User: The target is a restriction endonuclease from Poseidonibacter, possibly just one domain: MKLGQKLAILTIAASVSLFANGITNVTSLVDQINKTSDIKAKQVLMKKLDIEIASIDQKDLAKAKEIIDTNLKK

The starting binder is a nanobody: QVQLVESGGGLVQAGGSLRLSCTASGRTSSLHRMAWFRQAPGKEREFLATVRWSDGDTYYMDSVKGRFTISRDKGKNTVYLQMDSLKPEDTAVYYCTANLPEDRLEFYWGQGTQVTVSS

Co-folded model of the target and the binder:
Amino acid sequence: MKLGQKLAILTIAASVSLFANGITNVTSLVDQINKTSDIKAKQVLMKKLDIEIASIDQKDLAKAKEIIDTNLKK
Amino acid sequence: QVQLVESGGGLVQAGGSLRLSCTASGRTSSLHRMAWFRQAPGKEREFLATVRWSDGDTYYMDSVKGRFTISRDKGKNTVYLQMDSLKPEDTAVYYCTANLPEDRLEFYWGQGTQVTVSS
Repeated sequence: MKLGQKLAILTIAASVSLFANGITNVTSLVDQINKTSDIKAKQVLMKKLDIEIASIDQKDLAKAKEIIDTNLKK
Repeated sequence: QVQLVESGGGLVQAGGSLRLSCTASGRTSSLHRMAWFRQAPGKEREFLATVRWSDGDTYYMDSVKGRFTISRDKGKNTVYLQMDSLKPEDTAVYYCTANLPEDRLEFYWGQGTQVTVSS
């Protein structure tokens, strides 16, 4: 089953990032970075992720690392 | 290991200014970001501002934008927080943090410096 075919769930999660804690923001940014092919737009998103990591609550660091390590395309 | 020592805190009257410093030592040949947080009594720790070490690029939370300025001096391995137009609500312990390029999810913390703004 393709994750993209469950787009409504992913879209809701991305939209709900407006209520965001740090984990929700990291998840949304990783997804956006993976879907972006324009190099300038990707650089903006990577900067936002870098700032989100710098501002994240200490209790959330381990989960943020898991999300990035697992999902961010290299 | 990186060790961070904040300084420059103290008592200041409302409307006044303070400049905080945070000096990094140890394995500091390459930092990635430094940041400032604060924690007021009975409140959660609050992110304020961050600076990227390589190029000095900055980001501020809206609550302090326009009043606080983060900057760094690579030669001194020091980040600063210039705080202007201080209010009693700015009373808190101020902490600096740093991470390294090789693990951006591992943060080093200073012990904090007290800032007290009297009315």

How does it sit?

Model: All structures and outcomes here are computed, not measured, with each effect coming from a comparison of predicted interfaces. Numbering is sequential along each chain.

The nanobody lies against a mostly helical surface. Its His32, Arg33 and Arg104 gather around the target's Asp50. In CDR2, its Asp57 pairs with target Lys47, and its Tyr59 rests on target Ile51. In CDR3, Leu105 and Phe107 cover the target's Ile53, Ala54, Leu61, Lys65 and Ile68.

User: Tell me whether leucine in place of the binder's Tyr59 affects predicted binding.

Model: It seems to: predicted binding weakens sharply. Tyrosine lies against target Ile51, whereas the leucine variant cannot be placed reliably. Hydrophobicity alone may be insufficient here. The starting design remains the running best.

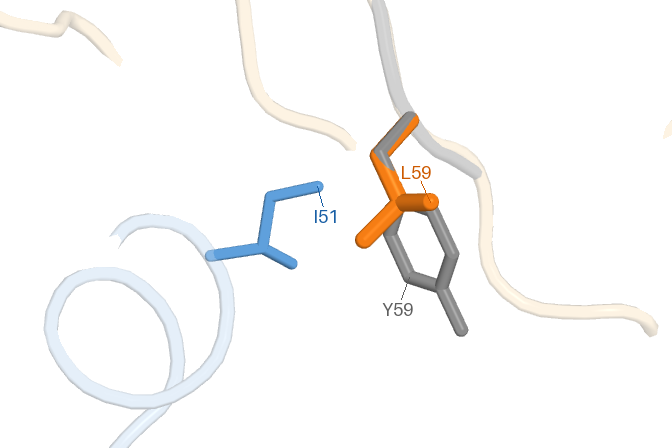
Leucine (orange) in place of Tyr59 (gray), overlaid on the earlier pose beside target Ile51 (blue). Throughout, dashed lines are the polar contacts of just the one model drawn; the text follows the consensus of the predictions, so the two can differ.

User: My colleague expects poorer binding with serine in place of Asp103 in CDR3. Is that so?

Model: No, predicted binding is comparable. Aspartate only grazes target Lys65 and serine makes no lasting contact, so there seems little to lose. The mutation is not kept.

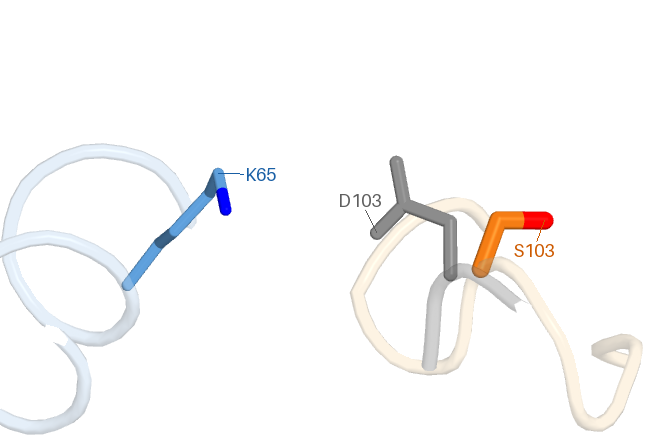
Serine in place of Asp103, near target Lys65.

User: Report the expected outcome of serine in place of Arg33 in CDR1.

Model: Binding is likely much impaired. Arginine presses against target Asp50 and forms a salt bridge with it. Short, neutral serine probably cannot do either, and no dependable pose emerges. Arg33 stays.

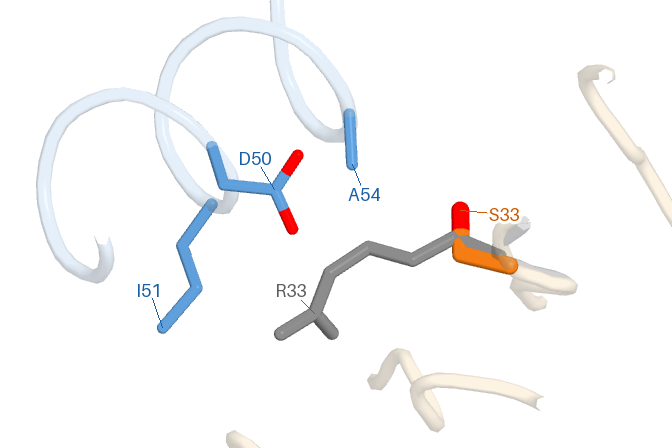
Serine in place of Arg33, overlaid on the earlier pose with target Asp50, Ile51 and Ala54.

User: I need to at least match the running best. Does phenylalanine in place of the binder's Leu105 clear that bar?

Model: Yes, it is predicted to surpass it. Both side chains touch target Ile53, Lys65 and Ile68. The ring may fit this largely nonpolar patch better, though the shared partners leave the reason open. Phe105 is carried forward.

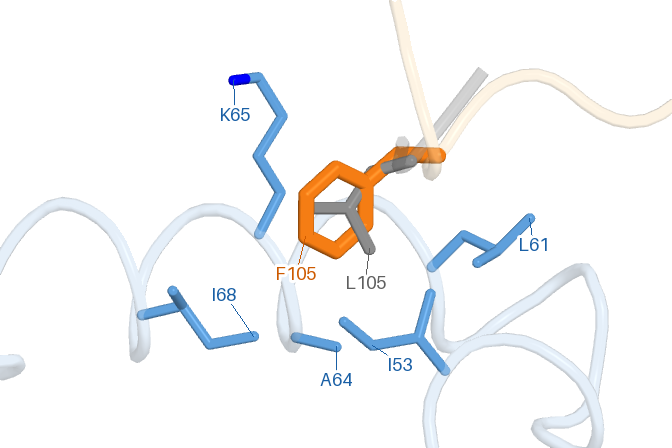
Phenylalanine in place of Leu105, among target Ile53, Lys65 and Ile68.

User: Does predicted affinity improve with tryptophan in place of Arg52 in CDR2 and leucine in place of Arg104 in CDR3?

Model: Yes, predicted affinity improves. Arg52 hardly reaches target Lys47, while tryptophan lies across target Lys47, Asp50 and Ile51 and hydrogen-bonds to Asp50. Position 104 trades its salt bridge with target Asp50 for nonpolar contact with Ile53. The pose shifts, bringing framework Phe37 and Phe47 onto target Ala54. Both mutations are kept, and neither can take sole credit.

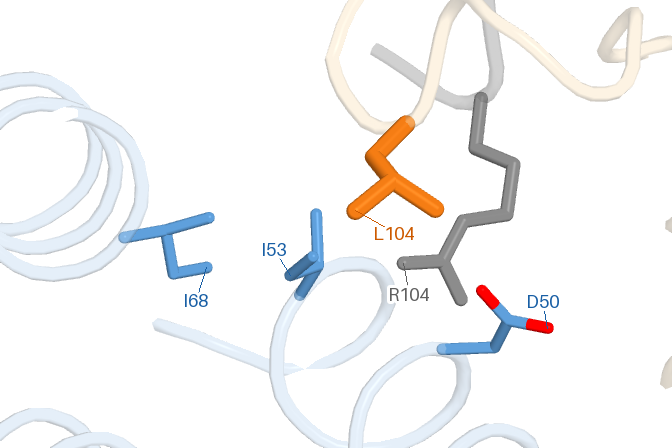
Leucine in place of Arg104 near target Asp50, Ile53 and Ile68, with the old binder overlaid on the new pose.

User: Are lysine in place of the binder's Trp52 and tryptophan in place of its Asp57 tolerated together?

Model: No, much predicted affinity is lost. Lys52 keeps none of the ring's contacts. Trp57 reaches target Ile51, but the salt bridges from binder Asp55 and Asp57 to target Lys47 disappear. A more positive loop plausibly suits that lysine poorly. Neither mutation is kept.

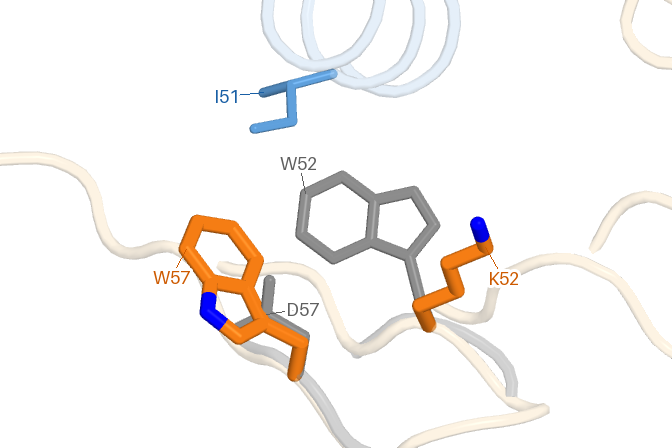
Lysine and tryptophan in place of Trp52 and Asp57 near target Ile51, with the old binder overlaid on the new pose.

User: Tell me whether glycine in place of the binder's Trp52, with isoleucine in place of its Leu104, affects predicted binding.

Model: It doesn't appear to. Glycine gives up the ring's contacts, and isoleucine only brushes target Asp50 and Ile53. New contacts, including binder His32 against target Asp50, may compensate. Tryptophan thus seems dispensable in this combination, but the running best stands.

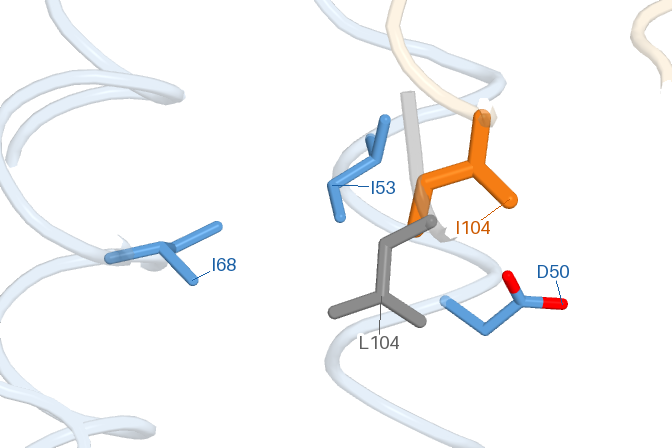
Isoleucine in place of Leu104, near target Asp50, Ile53 and Ile68.

User: My colleague expects poorer binding with tryptophan in place of the binder's Tyr59 and leucine in place of its Phe105. Do you agree?

Model: No, modelled binding is comparable. Tryptophan preserves an aromatic contact with target Ile51. Leucine retains target Ile53, Lys65 and Ile68 but misses Leu61 and Ala64, which phenylalanine now reaches. The two effects could be small or could cancel. Neither mutation is adopted.

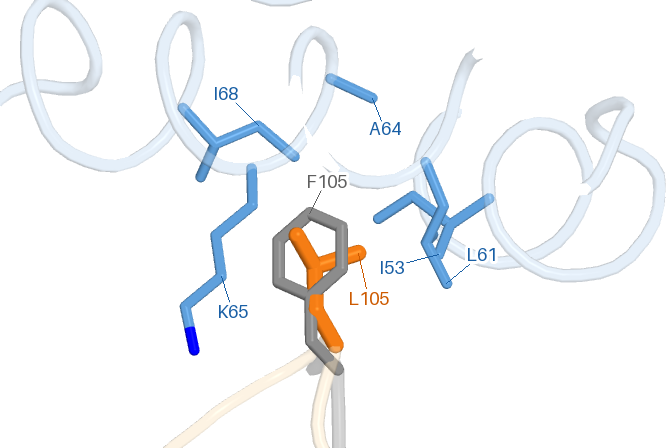
Leucine in place of Phe105, among target Ile53, Leu61, Ala64, Lys65 and Ile68.

User: Report the expected outcome of serine in place of Asp103 on the current running best.

Model: Likely comparable again. Neither side chain holds a contact with the target in this pose, and Asp103 stays.

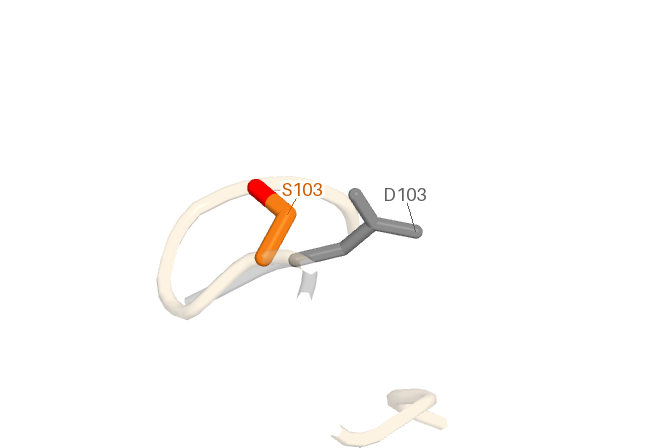
Serine in place of Asp103, with no target residue close enough to draw.

User: Does a binder with arginine in place of Trp52 and valine in place of Phe105 at least match the running best?

Model: No, it is predicted to fall far short. Arginine merely skims target Gln43 and Lys47, and binder Asp55 loses its salt bridge to that lysine. Valine lets go of target Leu61 and Ile68. Positive charge near target Lys47 may again hurt, but this round cannot separate the mutations. Both are dropped.

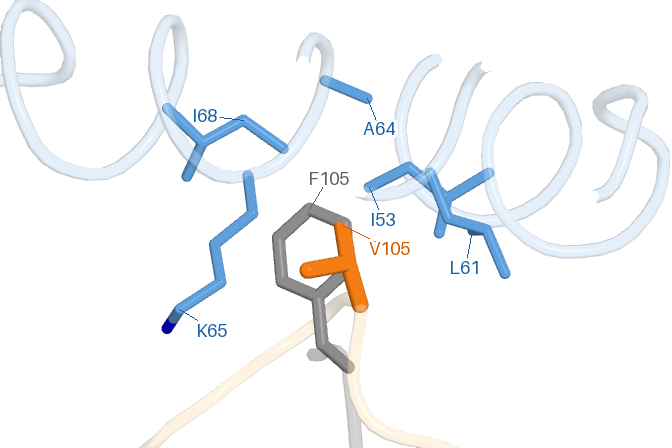
Valine in place of Phe105, among target Ile53, Leu61, Ala64, Lys65 and Ile68.

User: Does alanine in place of the binder's Phe105 improve computed affinity?

Model: Yes, computed affinity improves. Of the ring's broad patch, alanine touches only target Lys65. However, binder Phe107 gains target Leu61, and binder Asp103 forms a salt bridge with Lys65, despite nearing the target's negative Asp69. The binder also loses Arg33's salt bridge and Leu104's packing. A small residue may let CDR3 settle differently, though the contacts don't fully explain the gain. Ala105 joins the running best.

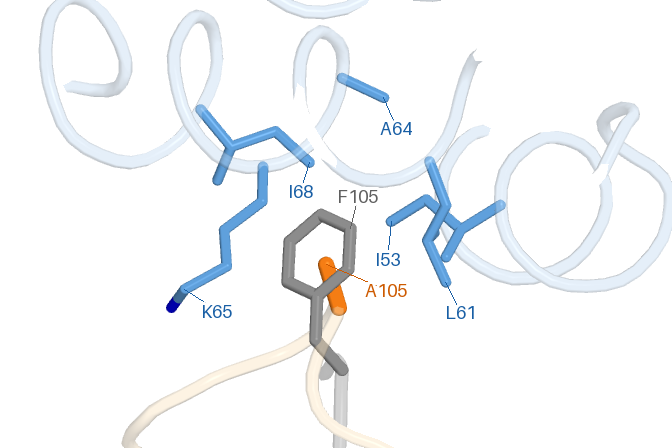
Alanine in place of Phe105, with target Ile53, Leu61, Ala64, Lys65 and Ile68.

User: Is tyrosine in place of the binder's Arg33 tolerated?

Model: No, predicted affinity falls steeply. Both residues lie against target Asp50, but binder Phe107 loses target Leu61. Arginine's charge or flexible shape may matter even without a salt bridge. It stays.

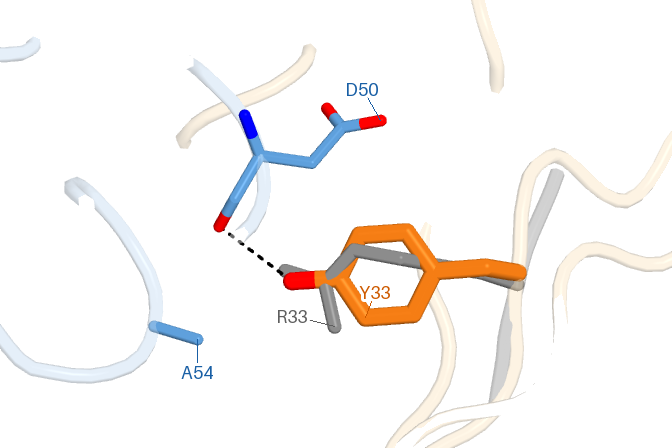
Tyrosine in place of Arg33, beside target Asp50 and Ala54.

User: Tell me whether glutamate in place of the binder's Asp103 affects modelled binding.

Model: It doesn't appear to. Position 103 loses its salt bridge to target Lys65 and its closeness to target Asp69. Binder Glu106 takes over the bridge, which may even things out. Asp103 is retained.

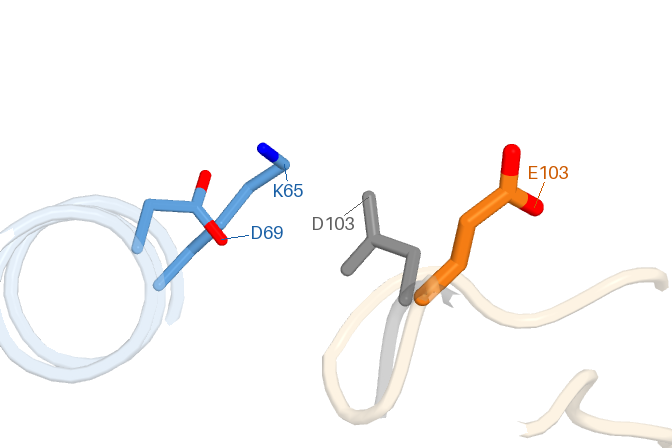
Glutamate in place of Asp103, near target Lys65 and Asp69.

User: Is phenylalanine in place of the binder's Tyr59 predicted to bind more poorly, as my colleague thinks?

Model: No, predicted binding is comparable. Either ring rests on target Ile51, suggesting that the hydroxyl adds little. The running best is unchanged.

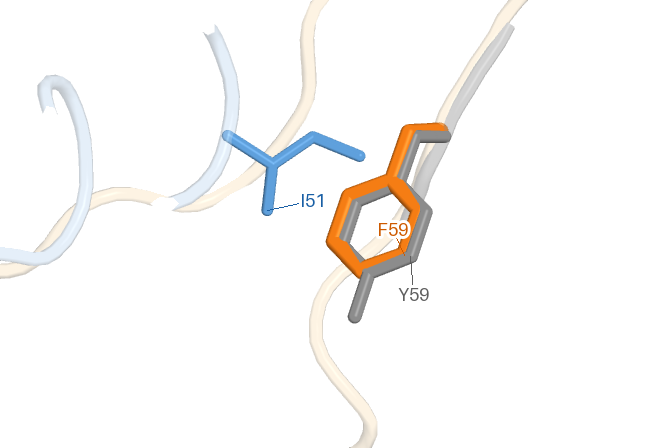
Phenylalanine in place of Tyr59, beside target Ile51.

User: Report the expected outcome of valine in place of the binder's Leu104.

Model: Likely comparable. Leucine now only brushes the target, around Met46, Asp50 and Ile53, and valine's contacts are also faint, so shortening probably costs little. Leu104 stays.

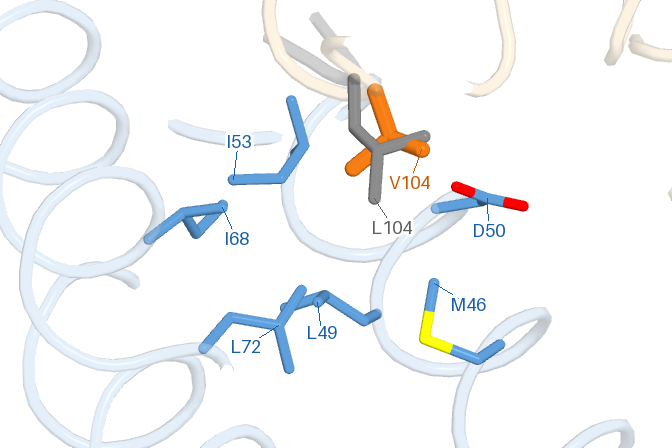
Valine in place of Leu104, near target Met46, Leu49, Asp50, Ile53, Ile68 and Leu72.

User: Does a binder with glutamine in place of Asp57 and arginine in place of Tyr59 at least equal the running best?

Model: No, it is predicted to fall short. Glutamine touches and hydrogen-bonds to target Lys47 but forfeits the salt bridge. Arginine still meets target Ile51, without an aromatic face. Either change could be responsible, and neither is kept.

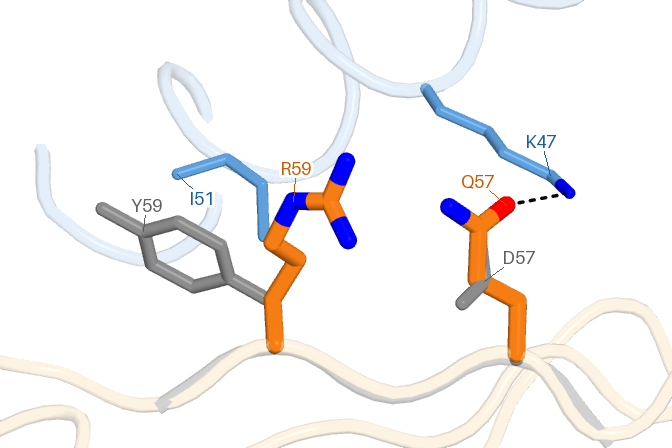
Glutamine and arginine in place of Asp57 and Tyr59, beside target Lys47 and Ile51.

User: Does isoleucine in place of Phe107 in CDR3 improve predicted affinity?

Model: No, predicted affinity drops. Phenylalanine spans target Ile53, Ala54 and Leu61, while isoleucine scarcely reaches Ile53. The smaller, branched side chain seems unable to cover this nonpolar patch, so Phe107 stays.

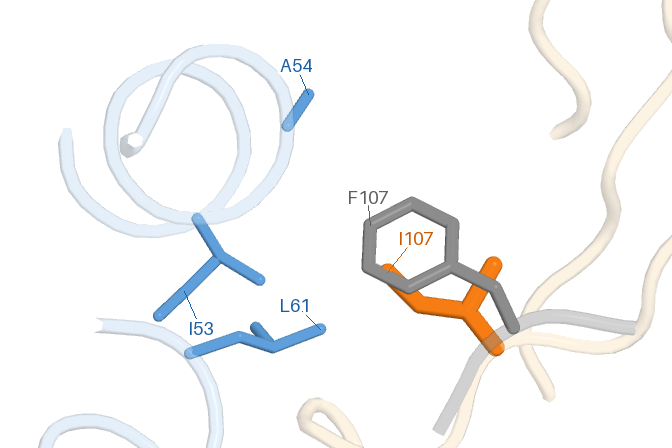
Isoleucine in place of Phe107, with target Ile53, Ala54 and Leu61.

User: Which design is best overall?

Model: The one with tryptophan in place of Arg52, leucine in place of Arg104 and alanine in place of Leu105. Its interface is confidently modelled, and it is predicted to bind far better than the start.

Its sequence is: QVQLVESGGGLVQAGGSLRLSCTASGRTSSLHRMAWFRQAPGKEREFLATVWWSDGDTYYMDSVKGRFTISRDKGKNTVYLQMDSLKPEDTAVYYCTANLPEDLAEFYWGQGTQVTVSS

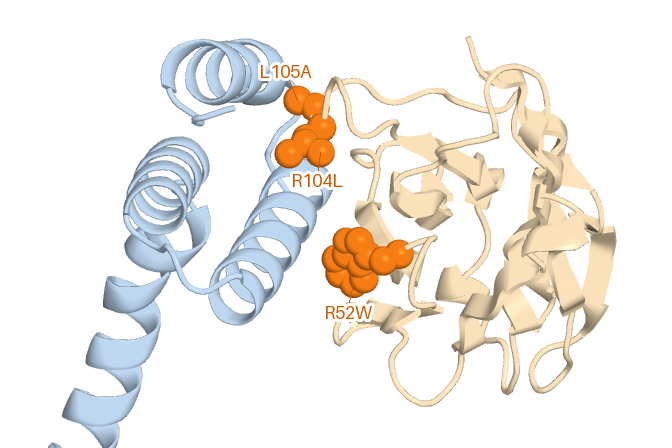
The final complex, with the target pale blue, the binder pale orange and the changed side chains as orange spheres.

User: What does this target want from a binder?

Model: The predictions favor arginine at binder position 33 against target Asp50, an aromatic ring at 59 on target Ile51, and phenylalanine at 107 across target Ile53, Ala54 and Leu61. They also appear to favor binder Asp55 and Asp57 around target Lys47, although that evidence comes from paired mutations. Binder Trp52 offers broad contact, yet glycine is tolerated there in one pairing.

In CDR3, alanine does best at 105, but size alone is no guide, since phenylalanine beats leucine in an earlier round. Position 104 accepts leucine or valine, and 103 accepts aspartate, glutamate or serine.

The predictions argue against serine or tyrosine at 33, against losing the ring at 59 or 107 and, more tentatively, against making CDR2 more positive near the target's Lys47.